The target was a bacterial acylphosphatase: MKRFRCYFSGRVQGVGFRFYVERAALGFPGLTGFVRNLADGRVEVVAEAEGPVLDAFLEALRGGDLGRNVRRLEVLEEKATGAFADFRITF

The starting design was a minibinder of 89 residues: QSRLNFPLVSEEELEKLKKLSPEEKEKYKKKIRKDAEEFKEYVKKSGYYKEYERLFEFQINPNLTFDDILDLMLKLQEFNRELEELENQ

The two are predicted to dock like this:
Amino acid sequence: MKRFRCYFSGRVQGVGFRFYVERAALGFPGLTGFVRNLADGRVEVVAEAEGPVLDAFLEALRGGDLGRNVRRLEVLEEKATGAFADFRITF
Amino acid sequence: QSRLNFPLVSEEELEKLKKLSPEEKEKYKKKIRKDAEEFKEYVKKSGYYKEYERLFEFQINPNLTFDDILDLMLKLQEFNRELEELENQ
Repeated sequence: MKRFRCYFSGRVQGVGFRFYVERAALGFPGLTGFVRNLADGRVEVVAEAEGPVLDAFLEALRGGDLGRNVRRLEVLEEKATGAFADFRITF
Repeated sequence: QSRLNFPLVSEEELEKLKKLSPEEKEKYKKKIRKDAEEFKEYVKKSGYYKEYERLFEFQINPNLTFDDILDLMLKLQEFNRELEELENQ
């Protein structure tokens, strides 16, 4: 069980990107966390799952319809805490 | 028929909405919130409210930015299309 904290830059706010992330997360049972818009124009995704599941999740985001909107993706690995019951859009 | 009266919004139209003046953006936010509330009432009558409950939790947030409103509008259009398909089965 790992935690990824991800920062997406590009045309990612006001284009349905948070709902795109939420839909992708539903394809990975047991993946938990959140997605939110940041004031600086980035989107933050925090996700907890097994490492291969997290890798596949990010690959799905890059390969889907809005993946081309992403100019830069930063990924920070953190210790998983089991803090999330599901995957949700937050503010 | 759905009560949601949004035409499908192209990526070009979406970019034009982002360039609205502050006053125009505020009018648009009020329109979308009103349309979303009307759609919520329609969905309650349809029997599908539970499937869309999370989106309606999103729309009641009083602090939504204009980008949040655009996300809401796009998701409501998706729900409206899905509901129309289900009702036509």

The site spanned the target's helical residues F17, R18, F19, E22, R23 and L26, strand residues N37, F87, R88 and I89, and loop residues R11, Q13 to G16, D86 and F91. All structures and binding effects described here, however plausible, were computed and not measured. Each variant carried substitutions in the binder and was compared with the parent, the best design up to that point. The first parent, the starting design, could not be placed on the target with confidence.

## Variant 1: positions 54 and 58

With R to K at position 54 and F to Y at position 58, predicted engagement of the target waned. These helix 3 substitutions kept a positive charge and an aromatic ring, respectively, but there was no reliable pose to explain the decline.

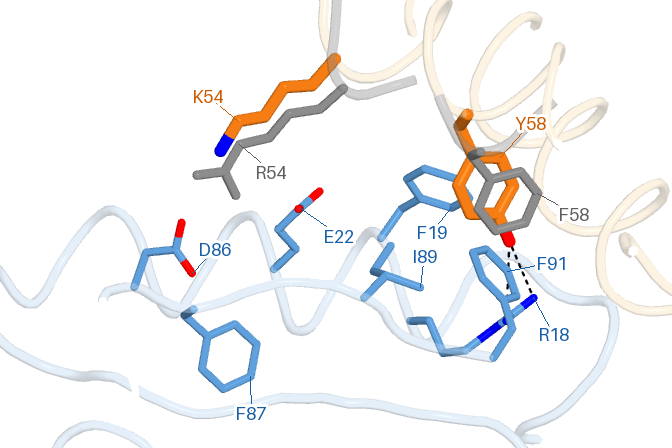
R54K and F58Y with target R18, F19, E22 and F91; old side chains are gray, new ones orange and target residues blue. Here and below, any dashes link polar atoms that lie close in one sampled model; the text counts only contacts that most of the models share.

## Variant 2: positions 68 and 70

Here is what D to E at position 68 and L to Q at position 70 did: they lowered predicted affinity. Helix 4 received a longer acid and a polar amide in place of a hydrophobic side chain. Placement remained uncertain.

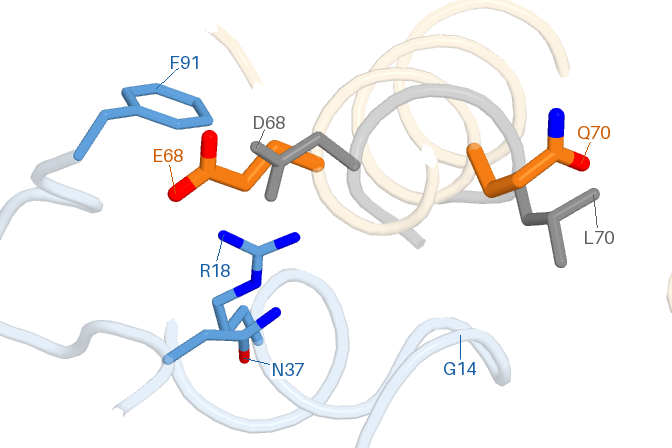
D68E and L70Q with target G14, R18, N37 and F91.

## Variant 3: positions 64 and 78

After L to Y at position 64 and E to Q at position 78, predicted affinity was lower. Enlarging a loop residue and neutralizing a helix 4 acid yielded no dependable contacts to interpret.

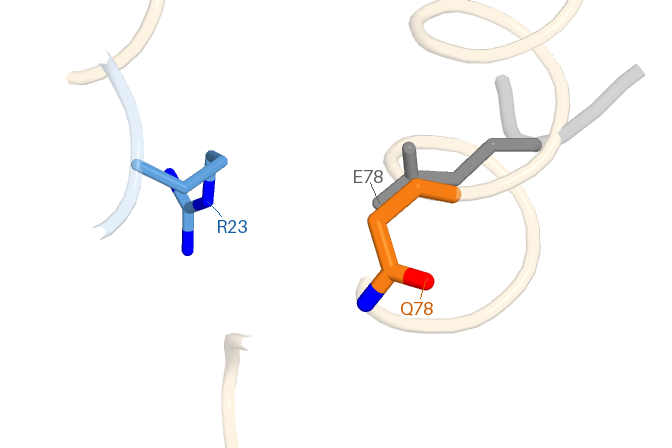
E78Q with target R23.

## Variant 4: positions 71 and 78

For D to F at position 71 with E to D at position 78, modelled engagement weakened. Helix 4 traded one acid for a ring and had another shortened, and the pose stayed unresolved.

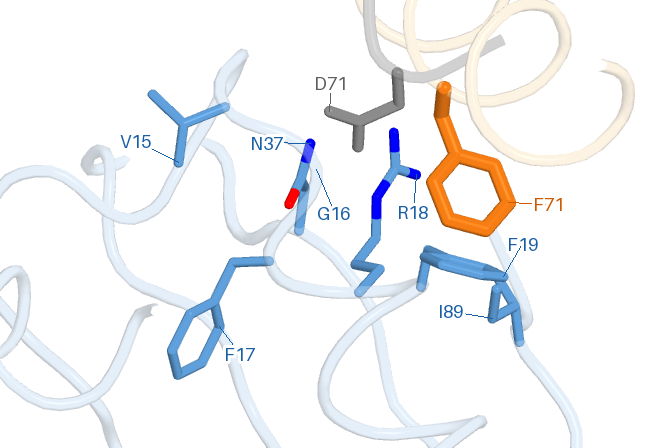
D71F with target V15, G16, R18 and F19.

## Variant 5: positions 11 and 14

Substituting E to Q at position 11 and L to Y at position 14 reduced expected affinity. Helix 1 lost a charge and gained an aromatic ring without finding a definite place on the target.

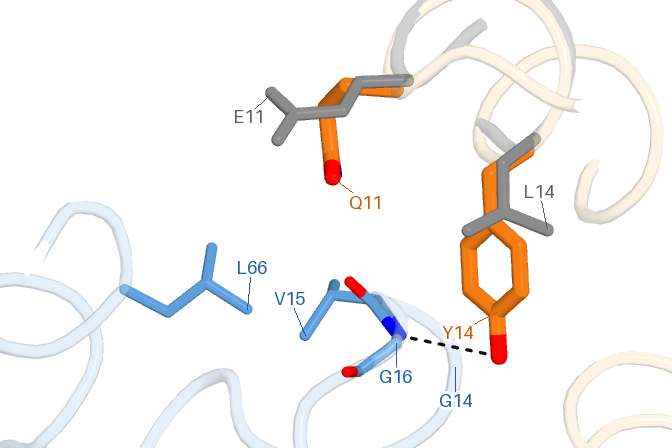
E11Q and L14Y with target G14, V15, G16 and L66, the old binder laid onto the new pose.

## Variant 6: positions 70 and 78

After L to H at position 70 and E to M at position 78, computed affinity was lower. One helix 4 position became more polar and the other more hydrophobic, but the model was too uncertain to suggest which mattered.

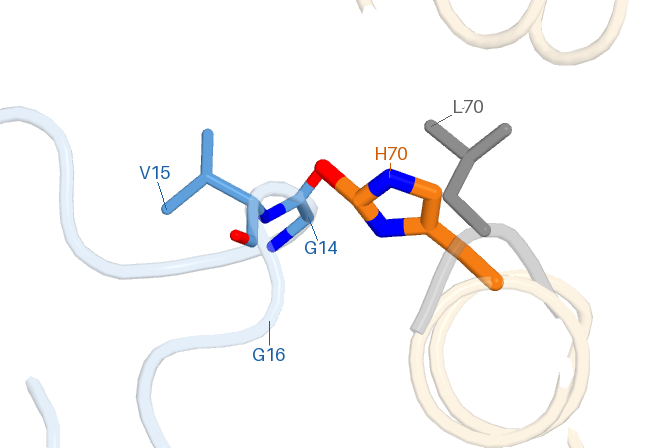
L70H with target G14, V15 and G16.

## Variant 7: position 54

With R to K at position 54 alone, predicted engagement declined. Lysine keeps the charge but offers fewer hydrogen-bond donors than arginine, a possible cause that no trustworthy pose could confirm.

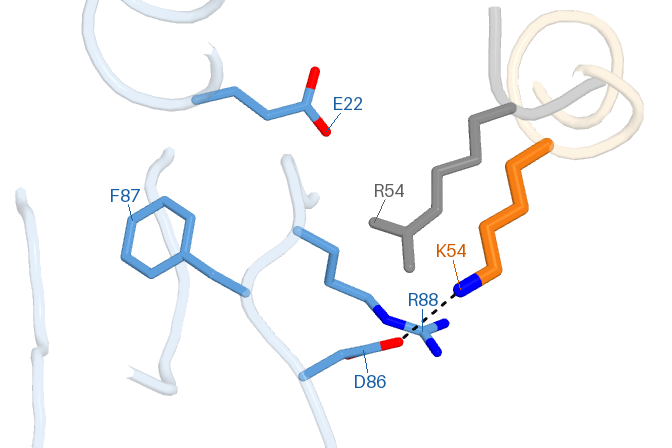
R54K with target E22, D86, F87 and R88.

## Variant 8: positions 18 and 68

Changing K to R at position 18 and D to P at position 68 lowered modelled affinity. The first preserved a charge on helix 1, while the second brought a backbone-restricting proline into helix 4. Neither had interpretable contacts.

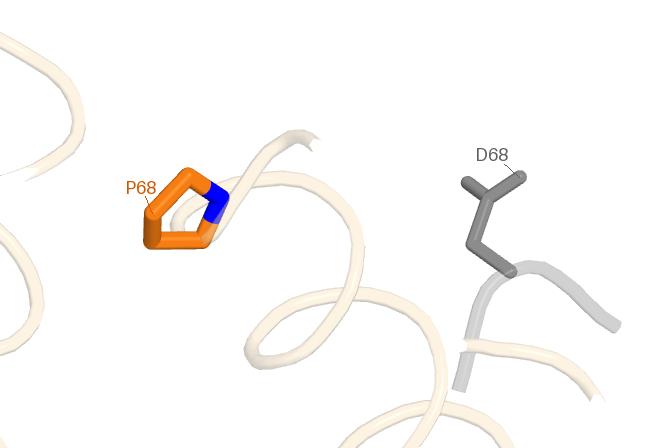
D68P, with the old binder laid onto the new pose and no target residue close enough to draw.

## Variant 9: positions 57 and 72

After E to S at position 57 and L to D at position 72, expected affinity was lower. Helix 3 lost an acid, helix 4 gained one, and the pose was again unreliable. The starting design remained the parent.

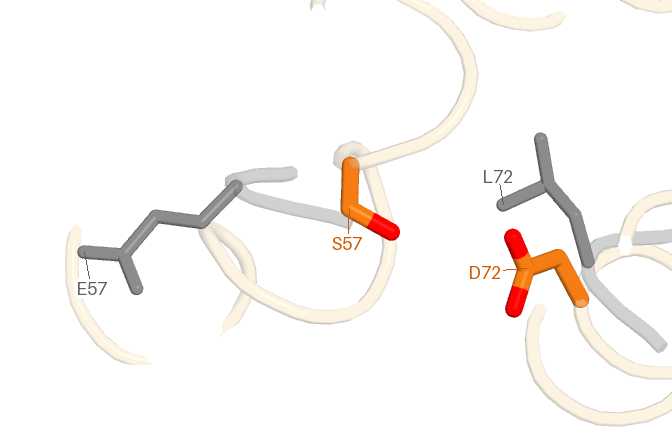
E57S and L72D, with the old binder laid onto the new pose and no target residue close enough to draw.

## Variant 10: position 11

With E to D at position 11, predicted engagement intensified greatly. A confident pose emerged, in which D11 on binder helix 1 formed a salt bridge with target R11. Aspartate is one methylene shorter than glutamate and may have held its charge in a better position, though one salt bridge may not explain so large an effect. This variant became the parent.

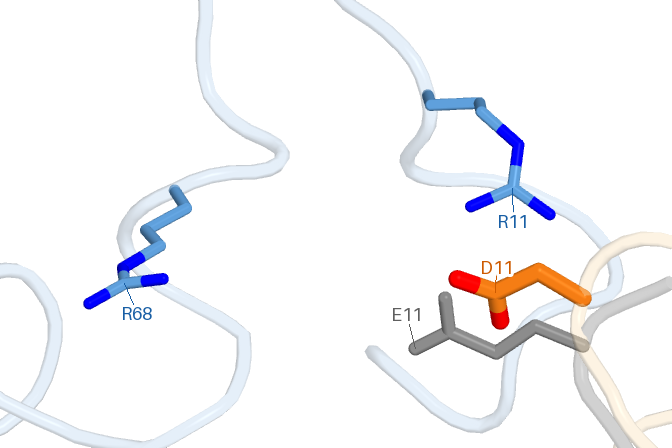
E11D with target R11 and R68.

## Variant 11: position 72

Here is what L to Y at position 72 did: it lowered predicted affinity. Both side chains only grazed target F19 from helix 4. Elsewhere, binder D11 lost its salt bridge to target R11, and binder F58 stopped packing against target R18. The bulkier ring may have shifted the fit while adding nothing locally.

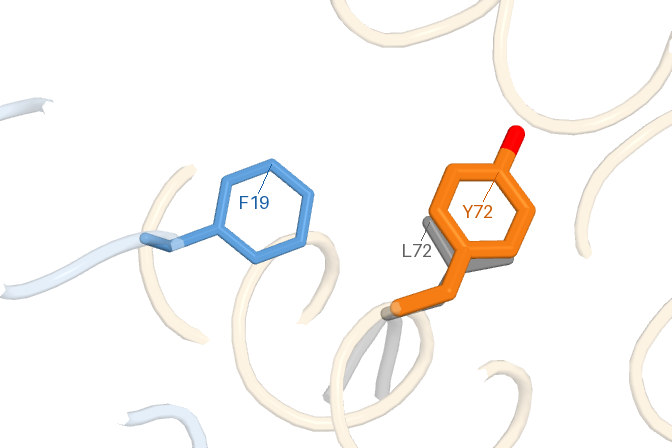
L72Y with target F19.

## Variant 12: positions 11 and 19

After D to E at position 11 and K to N at position 19, computed affinity was far lower and the pose was no longer reliable. Binder D11 had paired with target R11, whereas binder K19 had no steady contact. Given variant 10, the return to glutamate was the likelier cause.

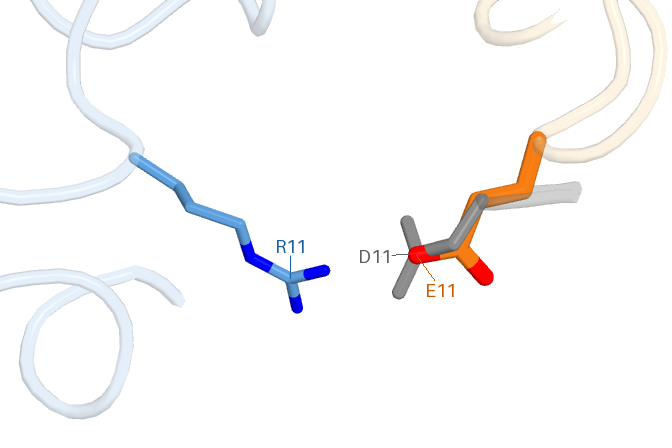
D11E with target R11.

## Variant 13: positions 55 and 68

With L to I at position 55 and D to W at position 68, modelled engagement fell sharply, along with confidence in the pose. In the parent, L55 on helix 3 had packed against target F19, and D68 had formed a salt bridge with target R18 while resting against F91. Tryptophan cannot supply that charge, and isoleucine branches closer to the backbone, so either could have disturbed the fit.

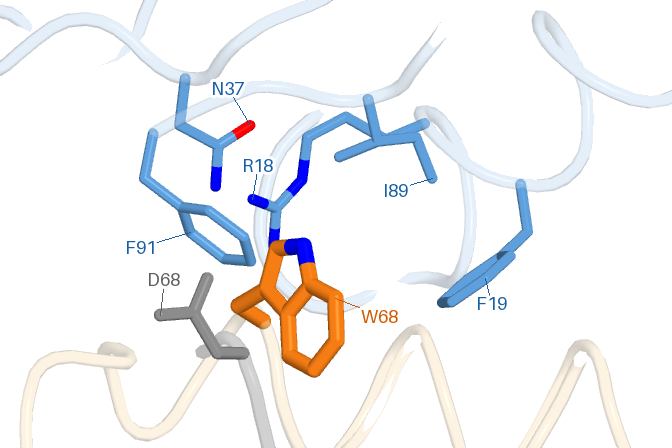
D68W with target R18, F19 and F91, the variant laid onto the earlier design's pose.

## Variant 14: positions 38 and 79

Substituting E to R at position 38 and F to Y at position 79 raised predicted affinity greatly. Position 38, on helix 2, had no steady target contact before or after. On helix 4, F79 had also had none, while Y79 just brushed target R23. Such a small contact did not explain the gain, and neither substitution was tested alone. Both passed into the new parent.

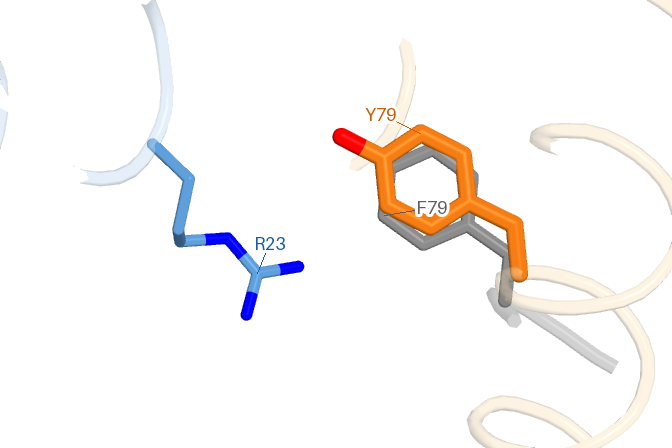
F79Y with target R23.

## Variant 15: positions 18 and 75

After K to A at both position 18 and position 75, expected affinity was higher. Binder K18 had hydrogen-bonded to the backbone of target Q13 and packed against G14, contacts that A18 gave up. Binder K75 had lain against target F19 with its positive charge close to R23, and A75 kept the packing without that charge.

Nearby, binder Y79 now packed against target F19 and R23, and binder D71 gained a hydrogen bond to the target's G14 backbone, although binder E78 lost its salt bridge to R23. Relief of charge repulsion may have let helix 4 settle, but the two substitutions could not be separated. Both were carried forward.

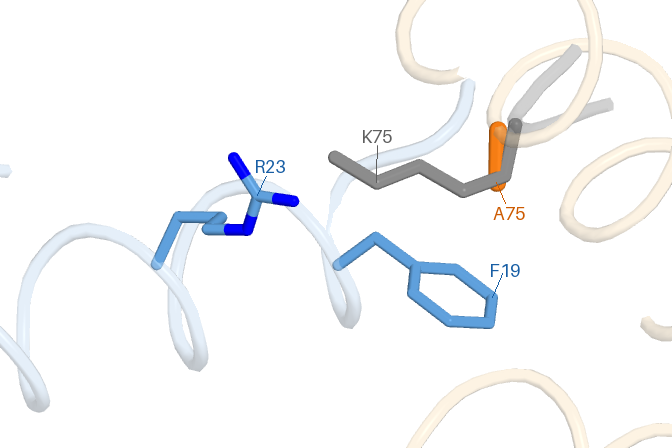
K75A with target F19 and R23.

## Variant 16: positions 75 and 79

With A to L at position 75 and Y to W at position 79, predicted engagement waned steeply. L75 still packed against target F19, but W79 retained neither the tyrosine's packing against F19 and R23 nor its hydrogen bond to R23. Binder L55 also lost contact with target F19, and binder R54 moved away from both its salt-bridge partner D86 and the like-charged R88. Two larger side chains one turn apart may have crowded the interface.

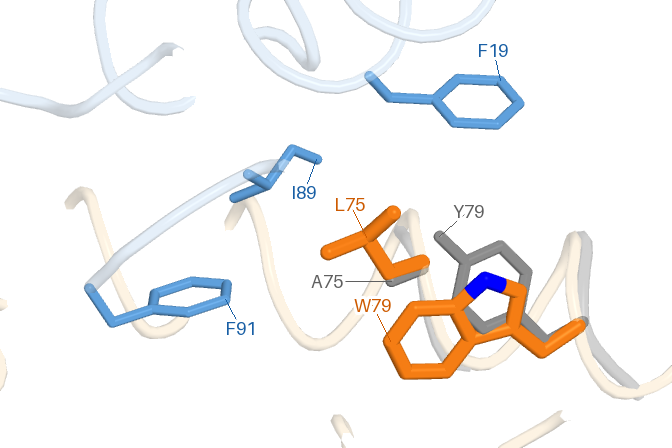
A75L and Y79W with target F19, I89 and F91, the old binder laid onto the new pose.

## Variant 17: positions 54 and 70

Changing R to E at position 54 and L to E at position 70 greatly lowered computed affinity and left no dependable pose. Binder R54 had formed salt bridges with target E22 and D86, packed against E22 and L26, and hydrogen-bonded to the F87 backbone. Binder L70 had rested on target G14. Putting an acid beside two target acids was probably unfavorable, though the new charge at position 70 could also have contributed.

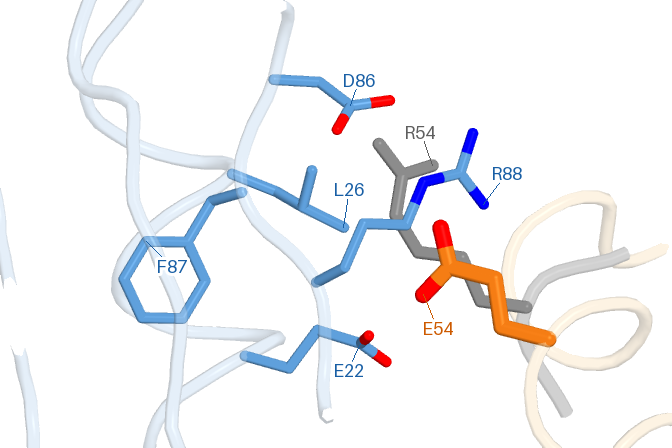
R54E with target E22, L26, D86, F87 and R88, the variant laid onto the earlier design's pose.

## The resulting design

The best design was variant 15: QSRLNFPLVSDEELEKLAKLSPEEKEKYKKKIRKDAERFKEYVKKSGYYKEYERLFEFQINPNLTFDDILDLMLALQEYNRELEELENQ

It carried E to D at position 11, K to A at positions 18 and 75, E to R at position 38 and F to Y at position 79. Its modelled interface was confident, and its predicted binding was far better than that of the starting design.

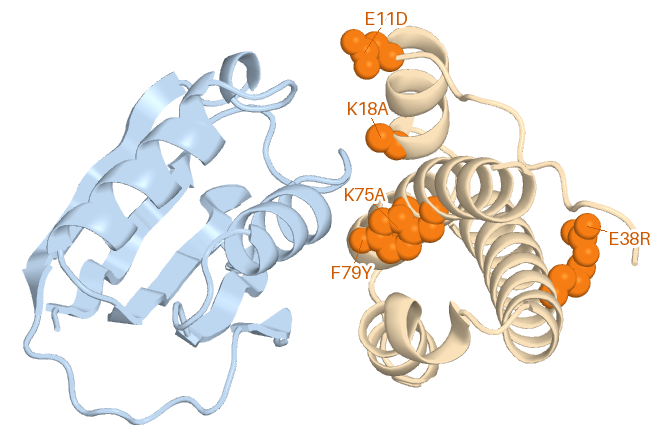
The final complex, with the target pale blue, the binder pale orange and side chains that differ from the start shown as orange spheres.

## What the target asked of a binder

The predictions favored an interface carried mainly by binder helices 3 and 4, with hydrophobic side chains around target F19, which met binder L55, F58, A75 and Y79. Binder F58 also reached target R18, I89 and F91, with N61 and L64 adding to the packing on F91. Along the target's Q13 to G16 loop, binder L14, D67, L70 and L74 supplied packing, while D71 hydrogen-bonded to the backbone.

The favored design also matched the target's charges. Binder D68 and D71 paired with target R18, E57 with R88, E82 with R23, and R54 with E22 and D86. Aspartate was preferred to glutamate at binder position 11, although its salt bridge was not among the final contacts. A small, neutral residue at position 75 and a tyrosine at 79 suited the surface around target F19 and R23, with the caveat that each arrived alongside another substitution.

The predictions argued against tyrosine at binder position 72 and against replacing R54, even with lysine. Less directly, from paired substitutions, they discouraged a positive charge near target R23, enlarging positions 75 and 79 together, and giving up the aspartate at 68 or the leucine at 70.